Designing a nanobody against a bacterial nucleotidyltransferase family protein

The target is a nucleotidyltransferase family protein from Alphaproteobacteria, possibly a single domain of it.

Target sequence: MDQHLPALATASLAEQQQALAGIVLADPDLSAIVDLIADQDLPDGWLVAGAIYQTVWNRIAGHRRQTGIKDYDVIYFDPDTSYEAEDRVIRRMEAACRPLGLAVEVRNQARVHLWYEERFGFPIAPLTSSAESLLFYASTTHSVGVRRNAAGGLDMLAPYGLADVFAMHLRPNRLRPNGPSHDAKARRCLVTWPMLTVEWW

Starting nanobody (VHH), numbered sequentially along the chain: QVQLVEYGGGSVQAGGYLRLSCVASGSVSLIKAVGWYRQAPGKERELVASIRSDGFTKYADSVKGRFTISRDNAKNTVYLQMNSLKPEDTAVYYCAALVLGLGGETYWGQGTQVTVSS

Modelled complex:
């Protein structure tokens, strides 16, 4: 059944998006986070990266669906860049996720430039949207996001497409000096998903 | 809106048992998860057990094997069966419901005292 997922790497983007939407909506943890983001009306709010493609990889690999998934990355964009405004959002999301049994990481993308240089060693310009943040993830494979749309389905961000997700291929993002971050993340992912192929920096 | 009322608190000797009930009213179809929390004097409120609308349950390590959370949908009631009670289980127990479709808010009961004497 799940052996058809790797074949989607060469399918149309529309087919890939339909398959990913089915995976997200069928997963009780991903769908709960996506619903919570919509219900709390997080501005420009998205579930992104790790848990999305790791759930796909667990399906392909035949792993238990939660294998290697430690937390759920949520981003939003609010021009109020104060620490206190972000802290209130973080605490509200954490409290909601607690009875769900889920750990969530929440970041206002309008604040990323305030801490980025200390974390990664080079400065960046302020972001203008959550979608812009995905352009610069250390691996282009990781740049995926989902949220509820008004019609009850999902909106998706995939600035580099979904082919690498279904192919289980890690590709570095060379728009920034991401070599250390990309290679370190790839080595960690290979422990859980040794069938991954990696384009090293 | 969702309203929650806890029942079943009281005093019991160590090794005893109690069953707490959390009765929900209002927009109960929107409840995504119910959690039982407890707060001992001088400590922060902690999640003890939760049950999701899809039936998944989670327990704090300190209560695994002793406490069981369950649900009766016909009565809109979530139960916490507490067996093999210890003095360290003494706390005010609260139920809380995560509700989607009303701003993702958590609604709390007023709490019920559980006292376990040695």
């Amino acid at each position: 059944m799940d052996q058809h997922l790797p074949a989607l790497a060469t399918a149309s983007l529309a087919e890939q998006q339909q398959a990913l939407a089915g995976i997200v909506l069928a997963d009780p943890d991903l769908s709960a986070i996506v619903d919570l983001i919509a219900d709390q009306d997080l501005p420009d709010g998205w579930l992104v990266a790790g848990a999305i493609y790791q759930t796909v990889w667990n399906r392909i690999a035949g792993h238990r669906r939660q294998t290697g998934i430690k937390d759920y990355d949520v981003i939003y964009f609010d021009p109020d860049t104060s620490y206190e405004a972000e802290d209130r959002v973080i605490r509200r999301m954490e409290a909601a996720c607690r009875p769900l049994g889920l750990a969530v990481e929440v970041r206002n993308q309008a604040r990323v430039h305030l801490w980025y240089e200390e974390r990664f060693g080079f400065p960046i310009a302020p972001l203008t949207s959550s979608a812009e943040s995905l352009l610069f993830y250390a691996s282009t494979t990781h740049s995926v996001g989902v949220r509820r749309n008004a019609a009850g389905g999902l909106d998706m961000l995939a600035p580099y497409g979904l082919a690498d997700v279904f192919a289980m291929h890690l590709r570095p993002n060379r728009l920034r000096p991401n070599g250390p971050s990309h290679d370190a993340k790839a080595r960690r992912c290979l422990v859980t998903w040794p069938m991954l192929t990696v384009e090293w920096w | 809106q969702v309203q929650l009322v806890e029942y079943g608190g009281g005093s019991v000797q160590a090794g005893g048992y109690l069953r707490l009930s959390c009765v929900a009213s209002g927009s109960v179809s929107l409840i995504k998860a119910v959690g039982w929390y407890r707060q001992a004097p001088g400590k922060e409120r902690e999640l003890v057990a939760s049950i999701r609308s899809d039936g998944f349950t989670k327990y704090a390590d300190s209560v695994k094997g002793r406490f069981t959370i369950s649900r009766d949908n016909a009565k809109n009631t979530v139960y916490l069966q507490m067996n093999s009670l210890k003095p360290e289980d003494t706390a005010v127990y609260y139920c809380a419901a995560l509700v989607l479709g009303l701003g993702g808010e958590t609604y709390w009961g007023q709490g019920t005292q559980v006292t376990v004497s040695s």

Every structure and every effect on binding described here is a model's educated guess, and none has been measured.

The first variant makes the substitution L100→W in the binder's CDR3, where the leucine packs against L36 and D39 of a target helix. Predicted binding drops sharply. The model finds no convincing way to dock the variant, perhaps because the broad indole ring cannot fit where a leucine lies.

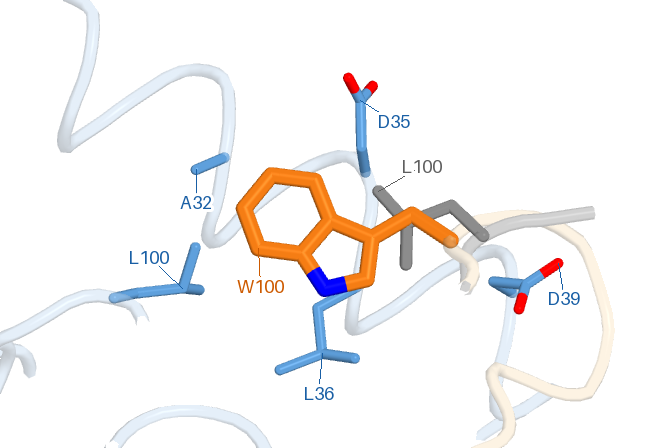
L100→W laid onto the earlier pose near target A32, D35, L36, D39 and L100, with the old side chain gray, the new one orange and target residues blue. The close-ups each come from a single predicted structure, whose polar contacts are dashed; the text follows the consensus of the predictions, so the two can differ.

Next come R52→Y in CDR2 and G103→S in CDR3. The arginine forms a salt bridge with target D29, rests against target P28 and L100, and hydrogen-bonds to their backbones. The glycine's backbone bonds to target D39 and R92. Introducing the pair should leave binding about the same, so the starting sequence remains the working design.

Y52 still covers target P28 and L100 and now hydrogen-bonds to D29, while S103 keeps the bond to D39 but loses R92. Elsewhere, binder K32, Y37 and F56 engage target D35, R98 and P28 respectively, and binder A33, L47 and S50 lose their packing around target R98 and P99. These gains and losses may simply cancel.

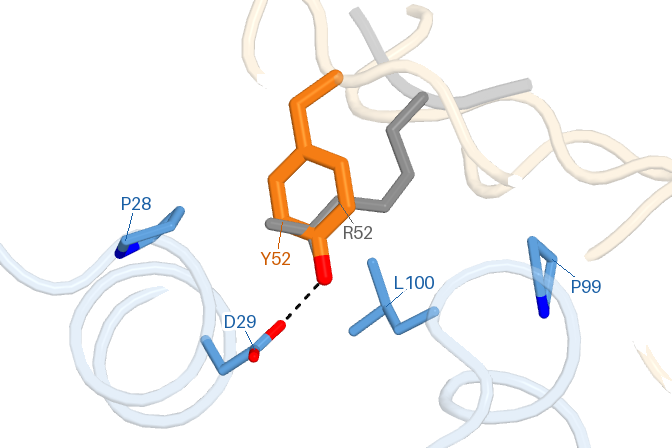
R52→Y with target P28, D29, P99 and L100.

G35→W changes a CDR1 glycine that only grazes target P99. The model's call is much worse, with no reliable pose. A light contact need not mean spare room, and tryptophan probably crowds either the proline or the nanobody's own neighboring side chains.

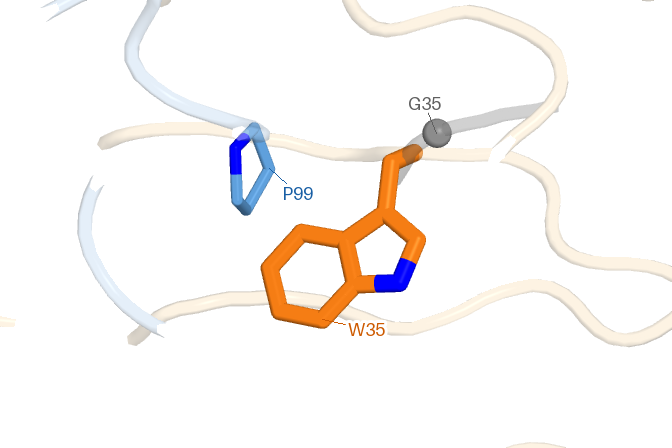
G35→W beside target P99.

Another variant combines K58→S and L98→W. The CDR2 lysine lies against G101 in a target loop, and the CDR3 leucine sits on target A96 and L100. Computed binding falls steeply, and the model cannot settle on a complex. Tryptophan may overfill the nonpolar patch, or serine may be too short to replace lysine; the pair does not tell us which.

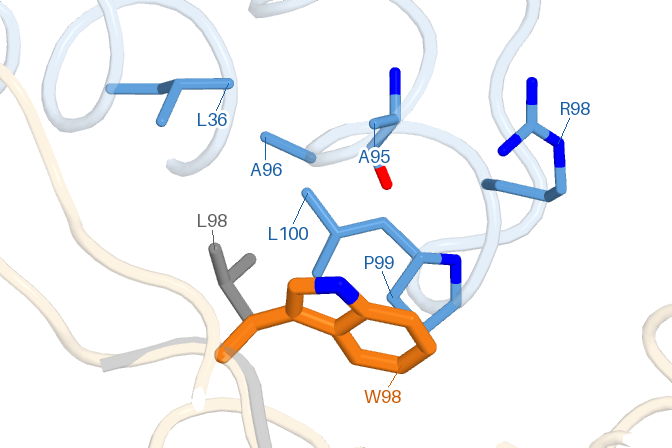
L98→W laid onto the earlier pose among target L36, A95, A96, R98, P99 and L100.

L98→G and L100→I alter the CDR3 leucines together, the first resting on target A96 and L100, the second on L36 and D39. Introducing them is predicted to weaken binding greatly, and no dependable pose emerges. Glycine removes a hydrophobic side chain and loosens the loop, while isoleucine moves the branch point next to the backbone. Either could spoil the fit.

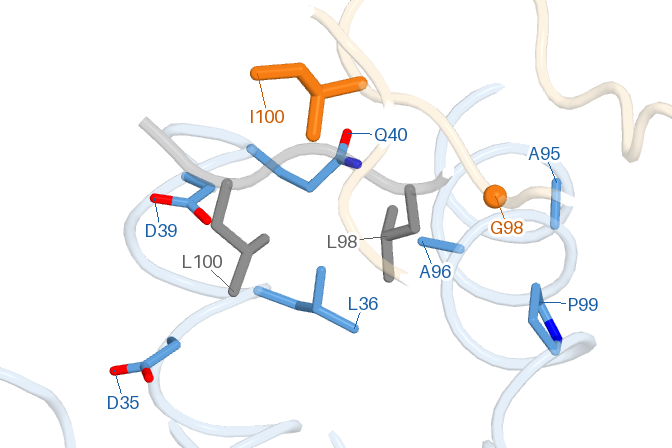
L98→G and L100→I with target D35, L36, D39, Q40, A95, A96 and P99.

Back in CDR2, R52→G accompanies D54→N. The arginine engages target P28, D29 and L100, whereas the aspartate just brushes P28. The prediction is far worse, with no trustworthy placement. Losing the whole side chain at 52 is an obvious suspect, but the lost negative charge at 54 could matter too.

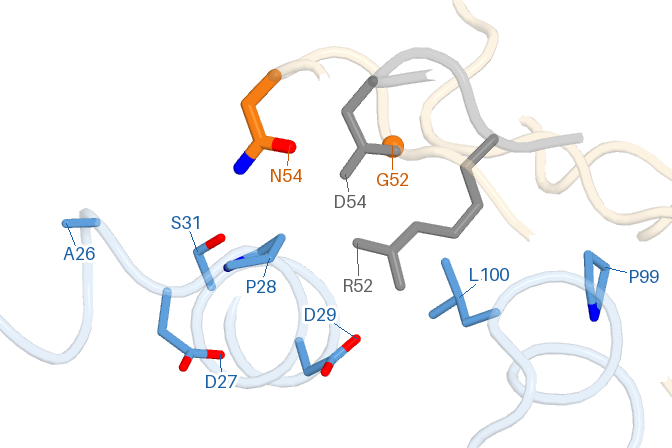
R52→G and D54→N near target P28, D29, P99 and L100.

G103→Y is tried alone, at the CDR3 glycine whose backbone bonds to target D39 and R92. Binding drops heavily, per the model, which cannot place the variant with confidence. Serine was tolerated here alongside R52→Y, so the likely trouble is bulk: a large ring could keep the loop's backbone from approaching the target.

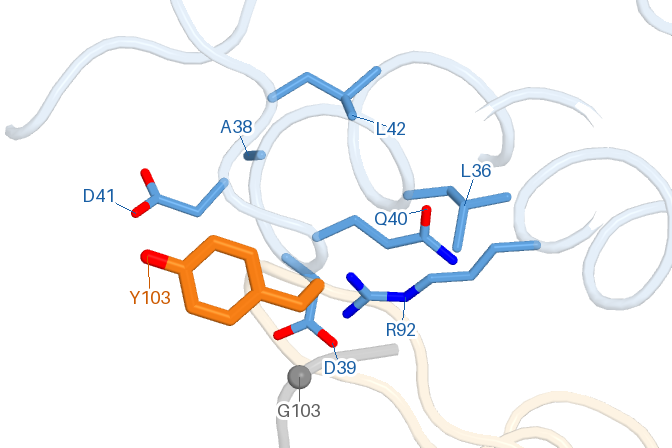
G103→Y laid onto the earlier pose near target L36, D39, Q40 and R92.

L100→Y with G103→I replaces both the binder leucine on target L36 and D39 and the glycine bonded to D39 and R92. Introducing these is expected to lower binding severely, and the docking is again uncertain. Neither substitution is isolated, but the result fits the idea that this stretch of CDR3 has little room for larger side chains.

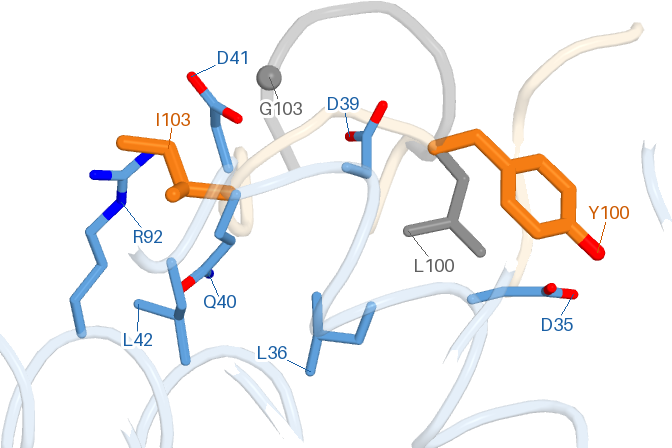
L100→Y and G103→I laid onto the earlier pose near target D35, L36, D39, Q40 and R92.

S50→D changes the CDR2 serine that nestles against target P99 and hydrogen-bonds to its backbone. The computed verdict is much worse, with no credible pose. A serine hydroxyl can donate a hydrogen bond to a backbone carbonyl, which a charged aspartate cannot do. Burying that charge against proline is probably costly as well.

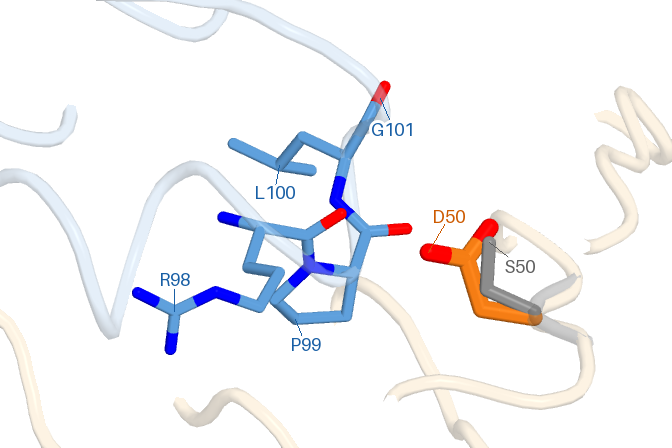
S50→D laid onto the earlier pose beside target R98, P99, L100 and G101.

D54→S tests, by itself, the CDR2 aspartate that skims target P28. Modelled binding falls a long way, and no convincing complex forms. So faint a contact does not explain this. The acidic side chain may help shape CDR2 or balance nearby charge.

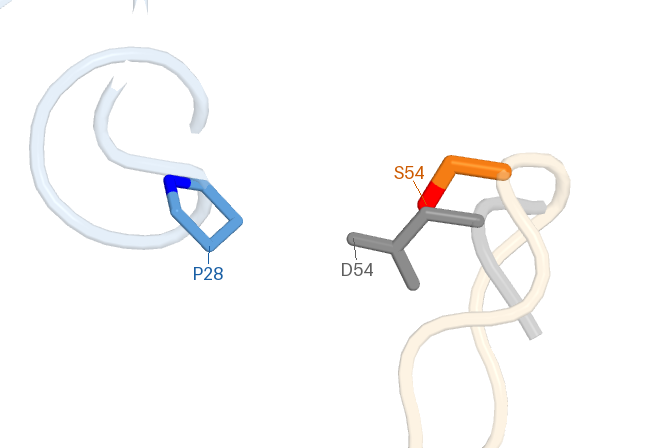
D54→S beside target P28.

S50→V and R52→V swap out the CDR2 serine bonded to target P99 and the arginine spanning target P28, D29 and L100. Introducing the valines is predicted to lower binding. The nanobody docks differently, with V50 on target L175 and V52 on F136 and L175. Valine side chains cannot hydrogen-bond, so the original site plausibly loses its hold, and the new hydrophobic contacts appear not to make up for it.

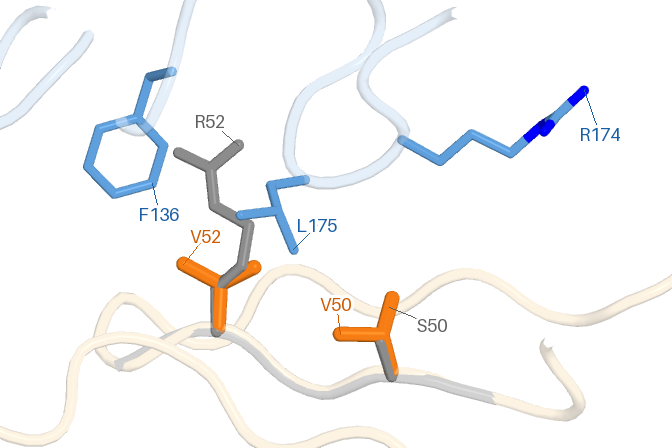
S50→V and R52→V near target F136, R174 and L175, with the earlier binder laid onto the variant's pose.

R52→K exchanges one basic residue for another where binder arginine pairs with target D29 and bonds to the backbones of target P28 and L100. The model judges it far worse and offers no firm pose. Positive charge alone seems insufficient. Arginine and tyrosine both have flat groups that can lie on a surface while hydrogen-bonding, a feature lysine lacks.

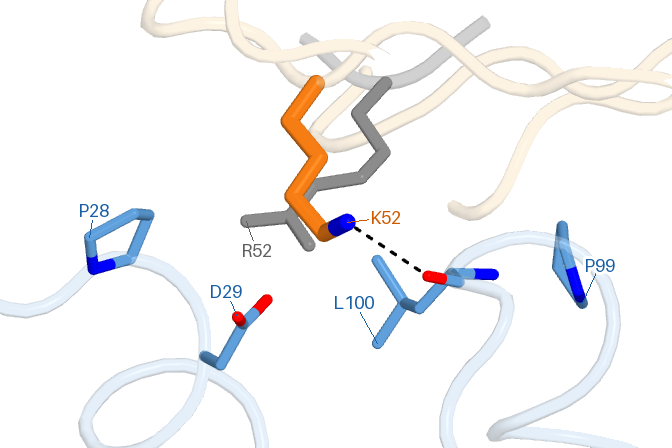
R52→K with target P28, D29, P99 and L100.

D54→E lengthens the CDR2 side chain at the fringe of target P28 by one carbon. Predicted binding rises, and this variant becomes the working design. E54 still only skims P28, so the contacts leave the gain unexplained. Taken with the serine result, it suggests that a negative charge is useful here and may be better placed on a longer side chain.

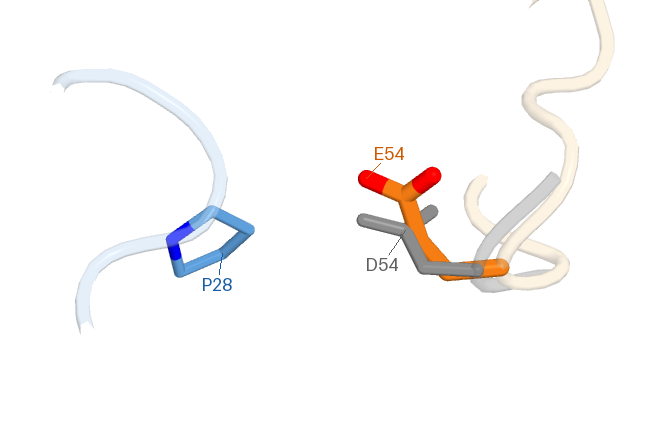
D54→E beside target P28.

On this new background, V99→F enlarges a CDR3 valine that makes only glancing contact with target D39. Introducing it is expected to reduce binding substantially. F99 gets no more purchase on D39 than valine did. Binder S50 loses its hydrogen bond and packing at target P99, and binder L47 leaves R98, although binder Y37 bonds to R98 and binder L98 and T106 settle on P99. The ring may shift CDR3 and thereby disturb contacts some distance away.

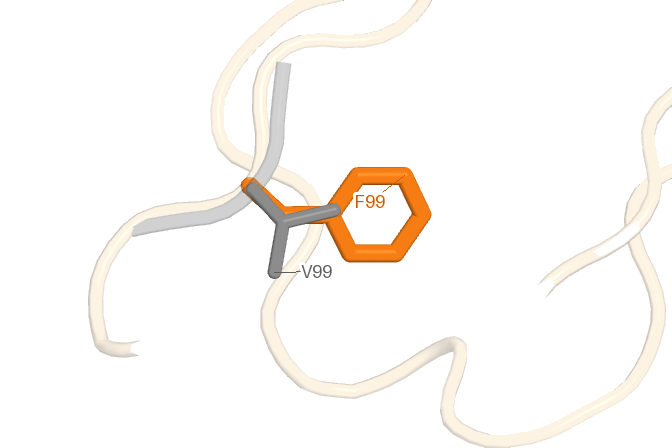
V99→F, with no target residue near enough to be drawn.

V34→A and E105→D shorten two side chains. The CDR1 valine has no consistent contact with the target, and the CDR3 glutamate forms a salt bridge with target R92. The model's call is better, and both substitutions enter the working design. A34 stays clear of the target, and D105 keeps the salt bridge. A shorter acid might hold R92 with less flexibility, but the contacts are unchanged and neither substitution can be credited alone.

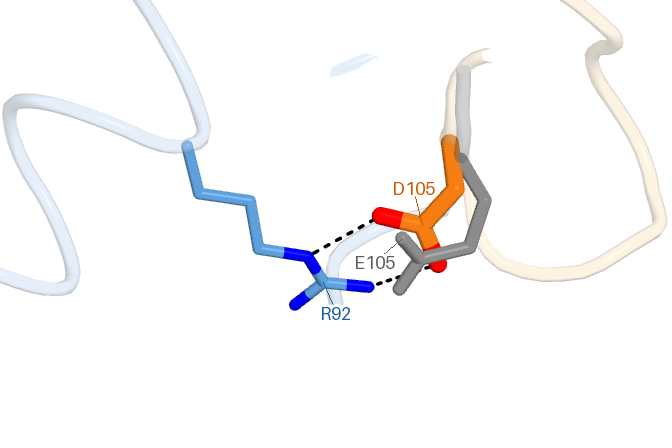
E105→D with target R92.

F56→S and G101→R change a CDR2 phenylalanine resting on target P28 and a CDR3 glycine whose backbone bonds to target D39. Computed binding drops sharply, leaving no reliable pose. Serine gives up the ring's packing on proline. Arginine might seem a natural partner for D39, but it could obstruct the close approach of the backbone. The damage may come from either change.

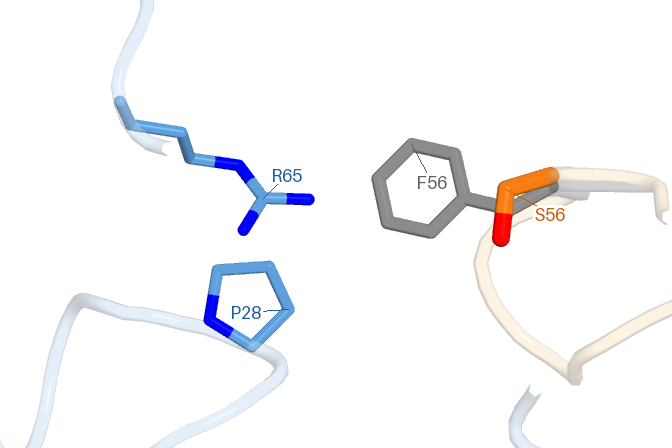
F56→S laid onto the earlier pose near target P28 and R65.

A34→V restores the CDR1 valine in place of an alanine with no steady target contact. With it comes R52→Y, replacing the arginine that pairs with target D29, lies on target L100 and bonds to the backbones of P28 and L100. Introducing both is predicted to raise binding, and the working design takes them on.

V34 lightly touches target P99, while Y52 packs across target P28, D29 and L100 and hydrogen-bonds to D29. Binder K58 now supplies the salt bridge to D29, binder K32 meets target A32, and binder Y37 bonds to the backbone of R98, though binder A33 and S50 stop packing on P99. Tyrosine may thus provide packing while lysine takes over the charge pairing. Its earlier, neutral showing came with G103→S and a different background, so its own share of the gain is uncertain.

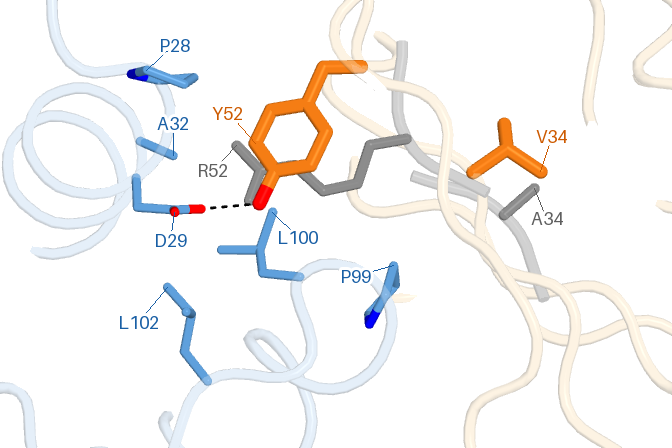
R52→Y and A34→V with target P28, D29, A32, P99, L100 and L102.

E54→Y and L102→F put aromatic rings in place of the CDR2 glutamate grazing target P28 and the CDR3 leucine whose backbone bonds to target D39. The prediction is much worse. Y54 still only skims P28, and F102 loses the bond, merely brushing D39 and R92. Binder S50, G104 and D105 also lose their polar links to target P99, Q40 and R92 respectively. New contacts from binder K32, L47 and T106 to target D35, G101 and A95 apparently cannot compensate. A displaced CDR3 would account for much of this, though removing the acid at 54 may contribute.

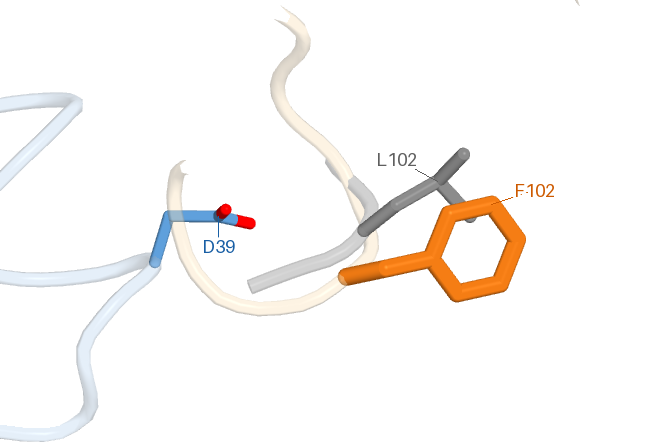
L102→F beside target D39.

The best design overall carries R52→Y, D54→E and E105→D, with position 34 back to valine. Its interface is modelled with confidence, and its predicted binding is far better than that of the starting nanobody.

Final sequence: QVQLVEYGGGSVQAGGYLRLSCVASGSVSLIKAVGWYRQAPGKERELVASIYSEGFTKYADSVKGRFTISRDNAKNTVYLQMNSLKPEDTAVYYCAALVLGLGGDTYWGQGTQVTVSS

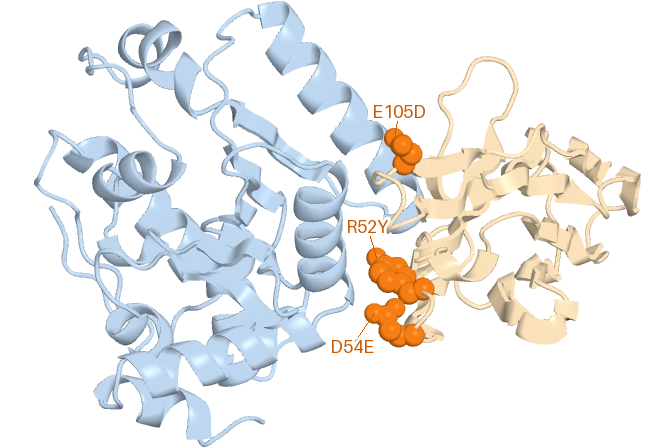
The whole final complex, with the target pale blue, the binder pale orange and the side chains that differ from the start as orange spheres.

The predictions favor a binder that lays its CDR3 backbone closely against this mostly helical site. Binder positions 101 to 104 all hydrogen-bond to target D39 through their backbones, with further links to Q40 and R92, and glycine appears best suited to 101, 103 and 104. Leucine is favored at binder 98, against target A96, P99 and L100, and at binder 100, against L36. An acid at 105 pairs with target R92, while binder T106 holds A96 and P99, and framework Y37 and W108 engage R98.

In CDR2, the predictions favor a small hydrogen-bond donor at 50 for the backbone of target P99, and a flat, polar side chain at 52, tyrosine in the best design, for target P28, D29 and L100. Binder F56 covers target P28 and R65, and binder K58 pairs with D29 despite lying near the like-charged R65. Position 54 does best as glutamate, although it hardly meets the target.

They disfavor large rings in CDR3 or at binder 35, an acid at 50, lysine or small side chains at 52, and loss of the negative charge at 54. Some of these lessons rest on paired substitutions, but in this model added bulk is consistently a poor bet along CDR3, even where a residue seems to have little contact with the target.